The target is an NR LBD domain-containing protein from Caenorhabditis.

Target sequence: MIIQQVPIVFQYQVPALTELFHLSQKAKTELKDHGKLDSSIATAVSRLENNVAVLLLIALMPPTQKLRTVAETAFQNLEDLQNEGHFPIL

Starting nanobody, numbered sequentially along the chain: QVQLQESGGGLVQPGGSLRLSCIASGRTSSILVMGWFRQVPGKERTFVSGIVFEMGKIYYVNSVKGRFTISRDRAKNTVYLQMNSLKPEDTAVYYCAALLSDSDYRYWGQGTQVTVSS

Backbone model:
């Protein structure tokens, strides 16, 4: 599990989180344009966006143990989303 | 590489309102997140509210939820904090902060004083 490296990863993950957000928006648009954006995929996109936003907001804040716990949960949610396989084009 | 300039602070009675502004200049195209912090003398800066610039996703700490509204004007590279129903415990220096996509540094403004007292 990547969570044990959370404090170090925050600084290195901000560009990757931005890229992940942009790729998800591109994928959402392409699926929508081809009539393939069903409610399950739309929900998964919303979950991705919320967890990415949480991590980006935490990256602005001074680190605390509470924020570390919130970040670990957000990363786990992103890992779960990856394992569910909704985003093959990411 | 960005400069942040706050404005809009001042003295106000309890229950009153103020609107803070933060204009960013410099390498503004790289801005990911902007937010507001506040600091009471002798204590650390604490987060108040933030906005993820491209996504528009907003967060507030519980103590200001329902009273404060953060918003952005992307064309002006400006973030606002509308503060309503102000309480004496909101008295602090308010700082604007930004995080850029290609930097590990959090950029800070100079701060603007908000004083809520009878």
């Amino acid at each position: 599990m990547i969570i044990q490296q959370v404090p170090i990863v925050f600084q290195y993950q901000v560009p990757a989180l931005t890229e992940l957000f942009h790729l998800s928006q591109k994928a959402k648009t392409e699926l929508k344009d081809h009539g393939k954006l069903d409610s399950s995929i739309a929900t998964a996109v919303s979950r991705l966006e919320n967890n990415v936003a949480v991590l980006l907001l935490i990256a602005l804040m001074p680190p605390t143990q509470k924020l570390r716990t919130v970040a670990e949960t957000a990363f786990q949610n992103l890992e779960d989303l990856q394992n569910e396989g909704h985003f093959p084009i990411l | 590489q960005v400069q942040l300039q706050e404005s809009g602070g001042g003295l106000v009675q309890p229950g009153g309102s103020l609107r803070l502004s933060c204009i960013a200049s410099g390498r503004t195209s790289s801005i990911l997140v902007m937010g507001w912090f506040r600091q009471v003398p002798g204590k650390e800066r604490t987060f108040v509210s933030g906005i993820v610039f491209e996504m528009g996703k907003i967060y507030y700490v519980n103590s200001v939820k329902g009273r404060f509204t953060i918003s952005r004007d992307r064309a002006k590279n400006t973030v606002y904090l509308q503060m309503n129903s102000l309480k004496p415990e909101d008295t602090a220096v308010y700082y604007c902060a930004a995080l850029l996509s290609d930097s590990d540094y959090r950029y800070w403004g100079q701060g603007t004083q908000v004083t809520v007292s009878s």

All structures and binding outcomes described here are computed predictions, not measurements.

If M55Y and Y59I are introduced together into the binder's CDR2, binding is predicted to weaken. In the starting design, M55 lies against the target's F21, E49 and A53, while the binder's Y59 grazes target L57 and M61. The variant cannot be placed reliably on the target, so its contacts are unknown and neither substitution can be singled out. The starting design remains the baseline.

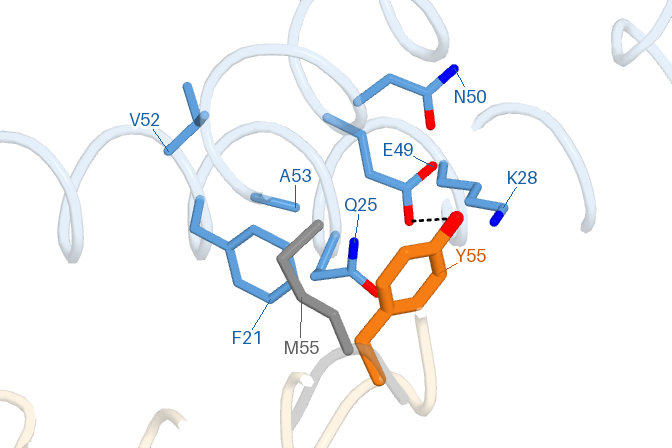
M55Y is shown near target F21, E49 and A53, with the old side chain in gray, the new one in orange and target residues in blue. Dashes in these pictures mark polar contacts in a single prediction; the text goes by what most predictions agree on, which may be fewer bonds.

If K57R were made in CDR2, binding would probably be improved. Like the lysine, the arginine hydrogen-bonds to the target's N50 and rests on its A53, while elsewhere the binder's R106 loses a hydrogen bond to the backbone of target A59. These contacts do not explain the gain, although arginine's broad, flat end may cover the helix better. K57R enters the baseline.

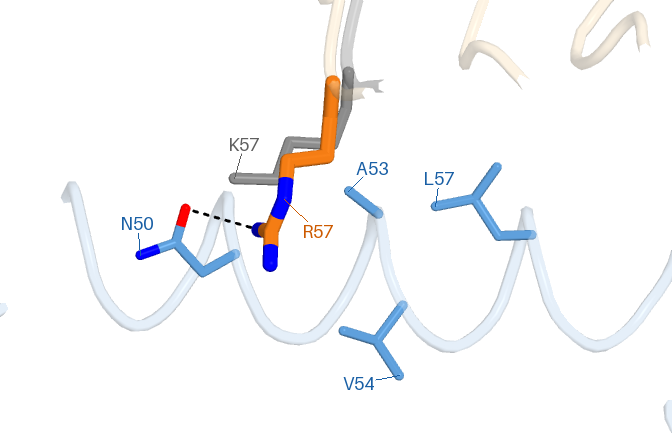
K57R is shown with target N50, A53, V54 and L57.

The prediction suggests that L99R, placed in the baseline's CDR3, is unfavorable to binding. The leucine sits against the target's A59, and with arginine no dependable binding arrangement emerges. A charge is plausibly costly on this nonpolar patch, and L99 stays.

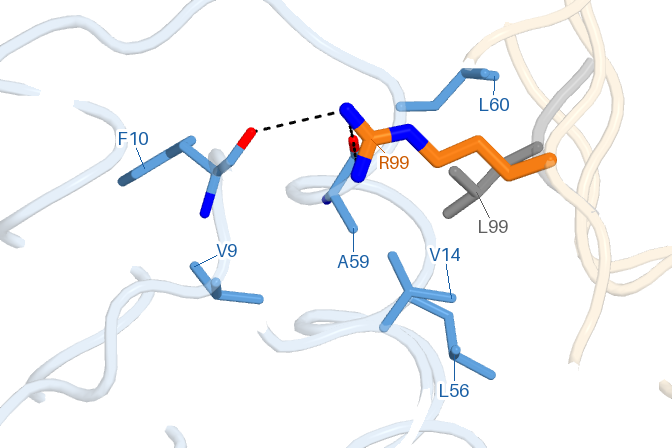
L99R is shown with target V14, L56, A59 and L60.

With L32I in CDR1 and D104N in CDR3, the binder is expected to bind more tightly. L32 only skims the target's V14, T18, F21 and L56, whereas the isoleucine settles against L56. D104 has only a marginal contact with target V14, but the asparagine lies against it and hydrogen-bonds to the backbone of Y12 and V14. An amide can donate hydrogen bonds to backbone carbonyls, which a carboxylate cannot. The binder's L99 also gains contact with target L60. Either substitution could account for the improvement, and both are carried forward.

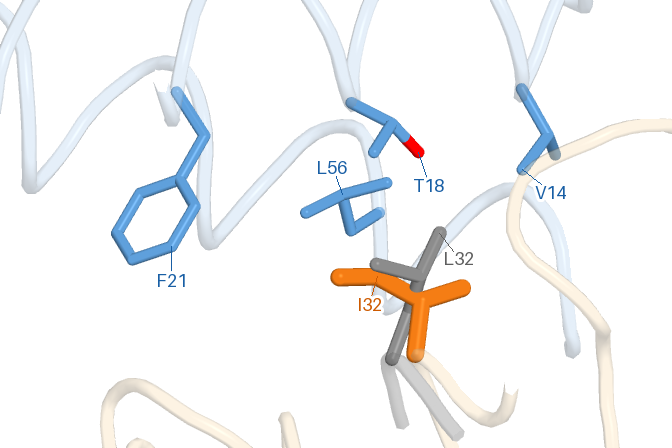
L32I is shown with target V14, T18, F21 and L56.

If E54I is introduced into CDR2, predicted binding stays about the same. The glutamate touches the target's F21 and hydrogen-bonds to its H22; the isoleucine keeps F21 and exchanges the hydrogen bond for nonpolar contact with L56. Elsewhere, the binder's F37, F47 and A97 gain contacts, while its V52, Y59 and R106 lose some. Gains and losses appear to cancel, and the baseline keeps E54.

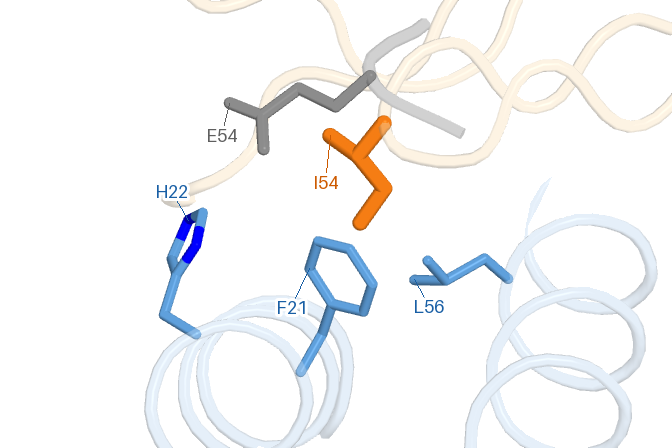
E54I is shown with target F21, H22 and L56.

If Y59W were made in CDR2, the modelled binding would be improved. In the baseline the tyrosine rests only on the target's M61, whereas the tryptophan spans target L57, M61, L67 and V70. The binder's V33 also gains contact with target L57. The larger ring system probably buries hydrophobic surface that tyrosine leaves uncovered, and Y59W joins the baseline.

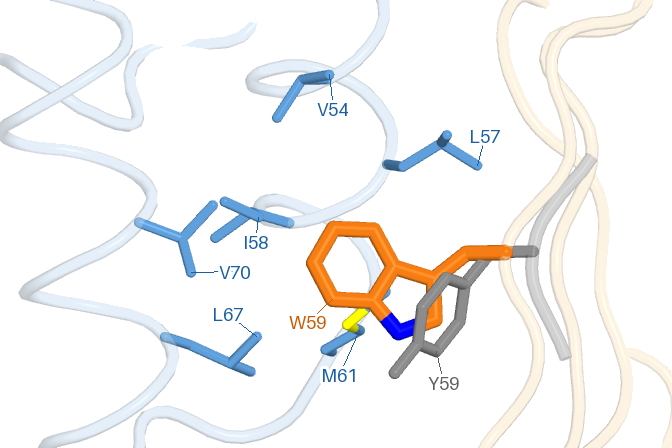
Y59W is shown with target L57, M61, L67 and V70.

It seems from the prediction that M55N in CDR2, together with L100P in CDR3, is unfavorable to binding. The asparagine retains the methionine's contact with target F21 and forms a hydrogen bond to E49, but no longer covers A53. At binder position 100, leucine and proline alike only brush target V14. Lost nonpolar contact may outweigh the new hydrogen bond, or proline may constrain the loop. Neither substitution is kept.

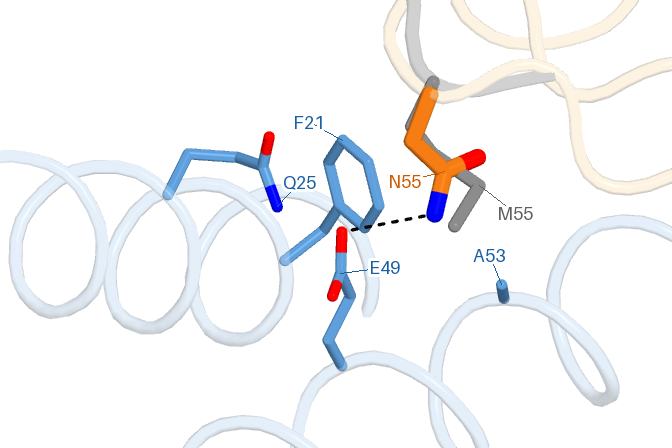
M55N is shown with target F21, E49 and A53.

With M55D and the CDR3 substitution D102R, the binder is expected to bind much less tightly. M55 covers the target's F21, E49 and A53, while D102 lies at the margin, near target P15. The variant has no reliable placement. An aspartate beside target E49 could be repelled, but the arginine's share in the loss is unknown. The baseline is unchanged.

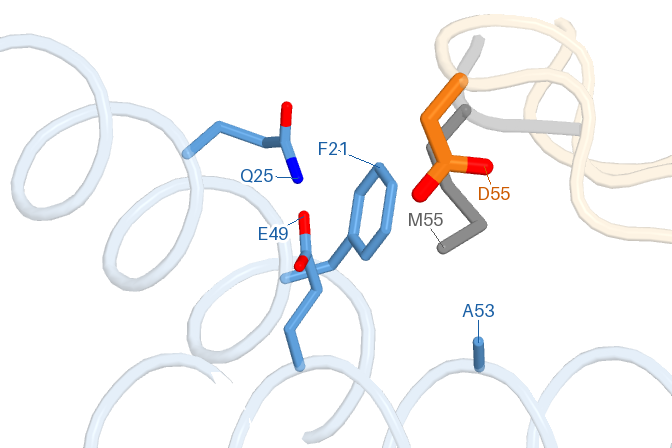
M55D is shown with target F21, E49 and A53.

If R106S is introduced into CDR3, binding is predicted to weaken sharply. The arginine lies along the target's L60 and hydrogen-bonds to the backbone of L60 and M61, where a helix ends and carbonyl groups tend to be exposed. Serine makes only glancing contact with target I2, I3 and L60, and the binder's N104 loses its hydrogen bond to target Y12. Serine is probably too short to anchor the loop, and R106 is retained.

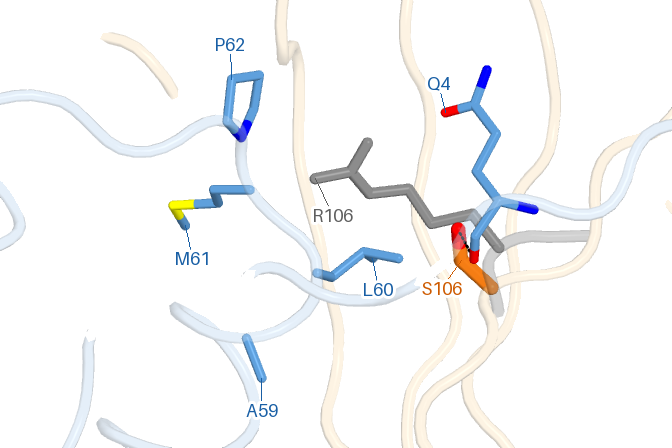
R106S is shown with target A59, L60, M61 and P62.

If V33I were made in CDR1, binding would probably be severely compromised. Valine and isoleucine both contact the target's L56, L57 and L60, so the contacts alone do not account for the loss. One reading is that this central site is already full and cannot take even one more carbon. V33 stays.

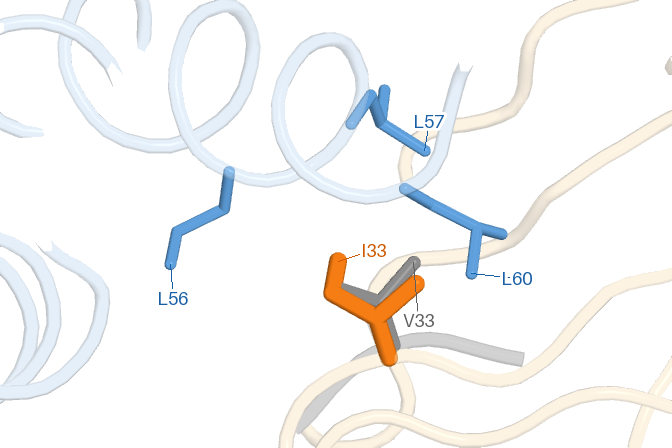
V33I is shown with target L56, L57 and L60.

In the model, A97F at the base of CDR3 appears highly unfavorable to binding. The alanine just reaches the target's L60, and the phenylalanine variant yields no trustworthy complex. The ring may occupy room that L60 needs, and the substitution is dropped.

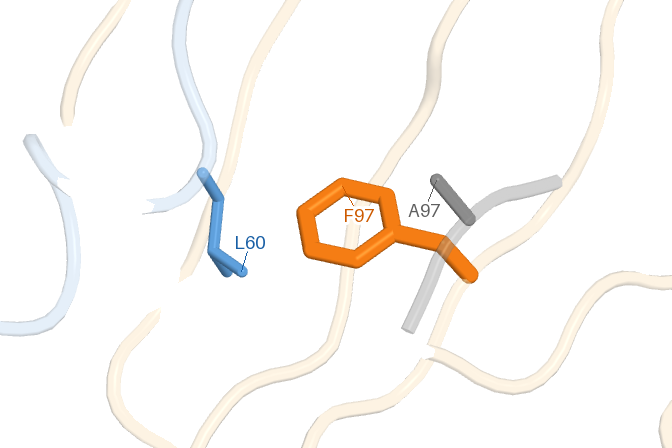
A97F is shown with target L60.

With V33F, the binder is expected to bind far less tightly. The valine's fit against the target's L56, L57 and L60 gives way to a complex too uncertain to interpret. Together with V33I, this suggests that size limits the position, however hydrophobic the replacement. The baseline keeps valine.

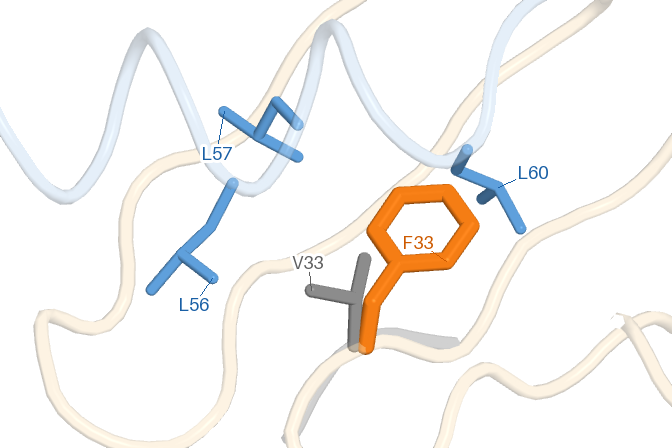
V33F, laid onto the earlier design's pose, is shown with target L56, L57 and L60.

If R57W is introduced, the computed binding weakens greatly. In the current baseline the arginine lies across the target's A53, V54 and L57, without its earlier hydrogen bond to N50, and tryptophan touches the same residues. The binder's F37 gains contact with target M61, but its W59 loses target M61, L67 and V70. A second bulky ring seems to displace the neighboring tryptophan from its patch, and R57 remains.

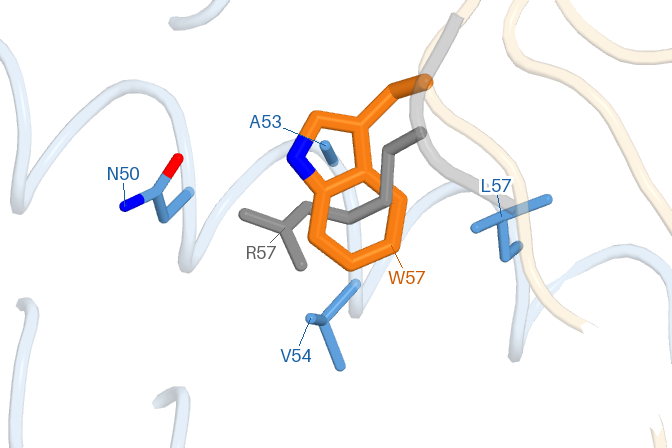
R57W is shown with target N50, A53, V54 and L57.

If L99Y were made, binding would probably be badly compromised. The tyrosine keeps the leucine's contacts with target A59 and L60, reaches V14 and adds a hydrogen bond to the backbone of A59. However, the binder's N104 no longer rests on target V14, and its F37 loses target P62. As with arginine, a larger and more polar side chain seems to suit this site poorly, here perhaps by shifting its neighbors. L99 is kept.

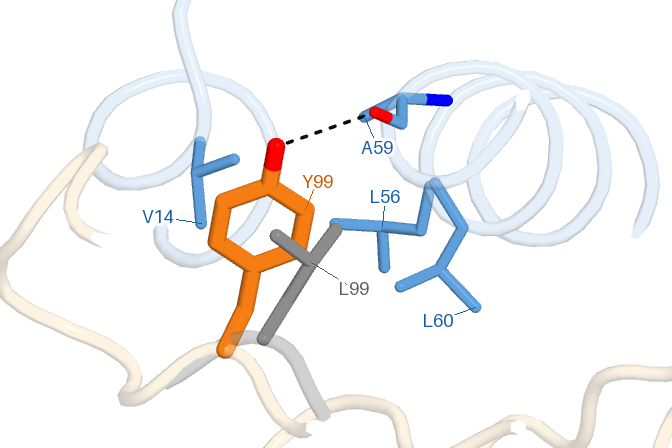
L99Y is shown with target V14, L56, A59 and L60.

The prediction indicates that V52Y in CDR2 is strongly unfavorable to binding. The binder's valine nestles among the target's F21, A53 and L57, whereas the tyrosine variant finds no convincing position on the target. The space is probably too confined for an aromatic ring, and the baseline stands.

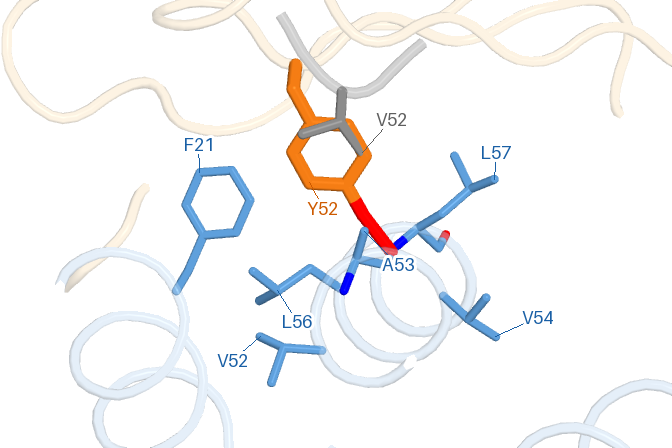
V52Y is shown with target F21, A53, L56 and L57.

With A97L, the binder is expected to bind much less tightly. The leucine turns alanine's slight contact with target L60 into a full one, and the binder's R106 regains its hydrogen bond to the backbone of target A59. These gains leave the outcome unexplained, although the similar result with phenylalanine suggests that the position needs to stay small. A97 is retained.

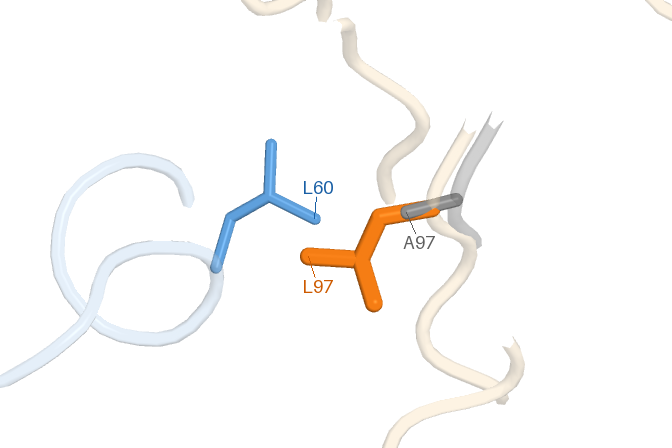
A97L is shown with target L60.

If L100F and N104L are introduced together into CDR3, binding is predicted to weaken substantially. L100 only brushes the target's V14, and the phenylalanine makes no persistent contact. Leucine at binder position 104 touches target Q11 and Y12 but cannot reproduce the asparagine's hydrogen bonds to the backbone of Y12 and V14. The binder's I32 gains target V14, while its R57 loses target L57 and its W59 loses L67 and V70. The missing hydrogen bonds are a plausible cause, though not an isolated one, and neither substitution is adopted.

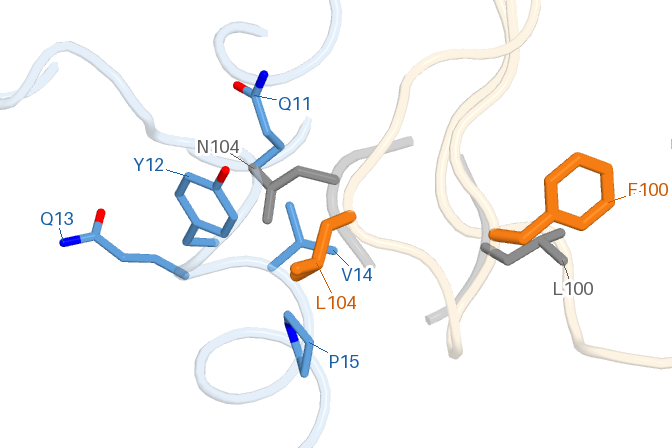
N104L and L100F are shown with target Q11, Y12, Q13, V14 and P15.

If E54I were made again, now in the baseline containing W59, binding would probably be severely compromised. Both side chains touch only the target's F21. The binder's M55 gains target V52, but its V33 and R57 both lose target L57, and its W59 loses L67. A substitution that was neutral alongside Y59 thus appears to disturb the fit reached with tryptophan. E54 stays.

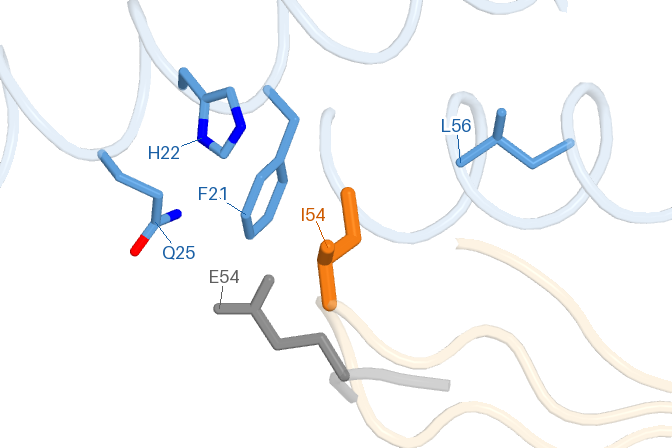
E54I is shown with target F21, H22 and L56.

It seems from the model that I51M in CDR2, combined with R106F, is highly unfavorable to binding. I51 scarcely reaches the target's L57, whereas R106 hydrogen-bonds to the backbone of target L60 and M61. The variant cannot be positioned with any certainty. Phenylalanine cannot form those bonds, which fits the result with serine, although the methionine may also contribute. Neither is carried forward.

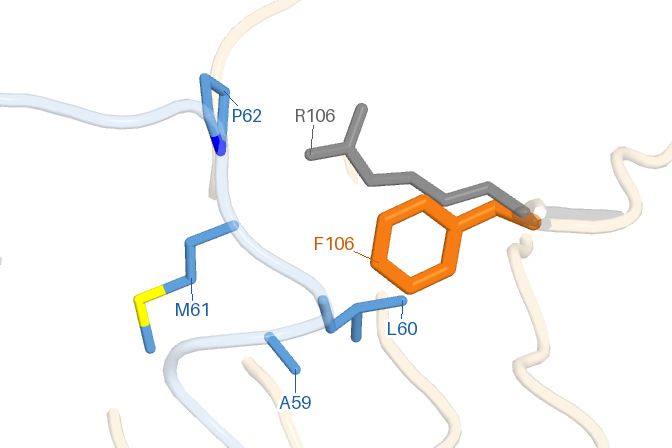
R106F, laid onto the earlier design's pose, is shown with target A59, L60, M61 and P62.

The best design overall carries L32I, K57R, Y59W and D104N. Its modelled interface is confident, and it is predicted to bind far better than the starting nanobody.

Final sequence: QVQLQESGGGLVQPGGSLRLSCIASGRTSSIIVMGWFRQVPGKERTFVSGIVFEMGRIWYVNSVKGRFTISRDRAKNTVYLQMNSLKPEDTAVYYCAALLSDSNYRYWGQGTQVTVSS

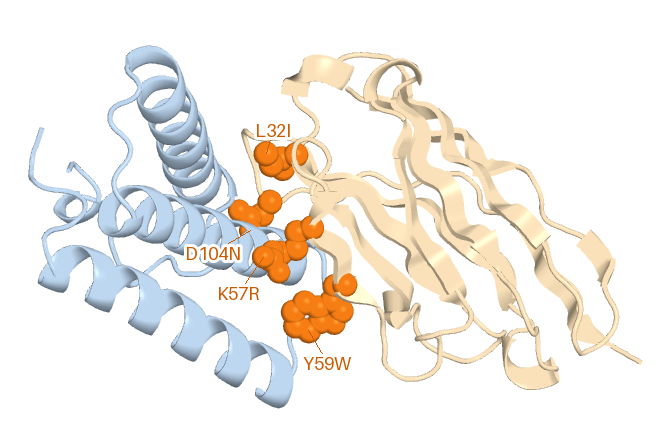
The whole final complex is shown with the target in pale blue, the binder in pale orange and the side chains that differ from the start as orange spheres.

The predictions favor a binder that closely covers the target's hydrophobic surface around F21, A53, L56, L57, L60 and M61. At the center, they favor compact aliphatic side chains in the binder: valine at 33 and 52, leucine at 99 and alanine at 97, accompanied by I32 and the framework residues F37 and F47. Extra bulk pays at binder position 59, where tryptophan extends to target L67 and V70. Beside it, arginine is preferred at 57, and glutamate at 54 once that tryptophan is present.

Around this core, the predictions favor side chains that donate hydrogen bonds to the target's backbone: the binder's R106 at target L60 and M61, and its N104 at target Y12 and V14. Methionine is preferred at binder position 55, although the evidence for 32, 55 and 104 comes only from paired substitutions. The changes to avoid are larger side chains at binder positions 33, 52, 97 and 99, tryptophan at 57, and removal of the backbone hydrogen bonds, even when the replacement offers new contacts of its own.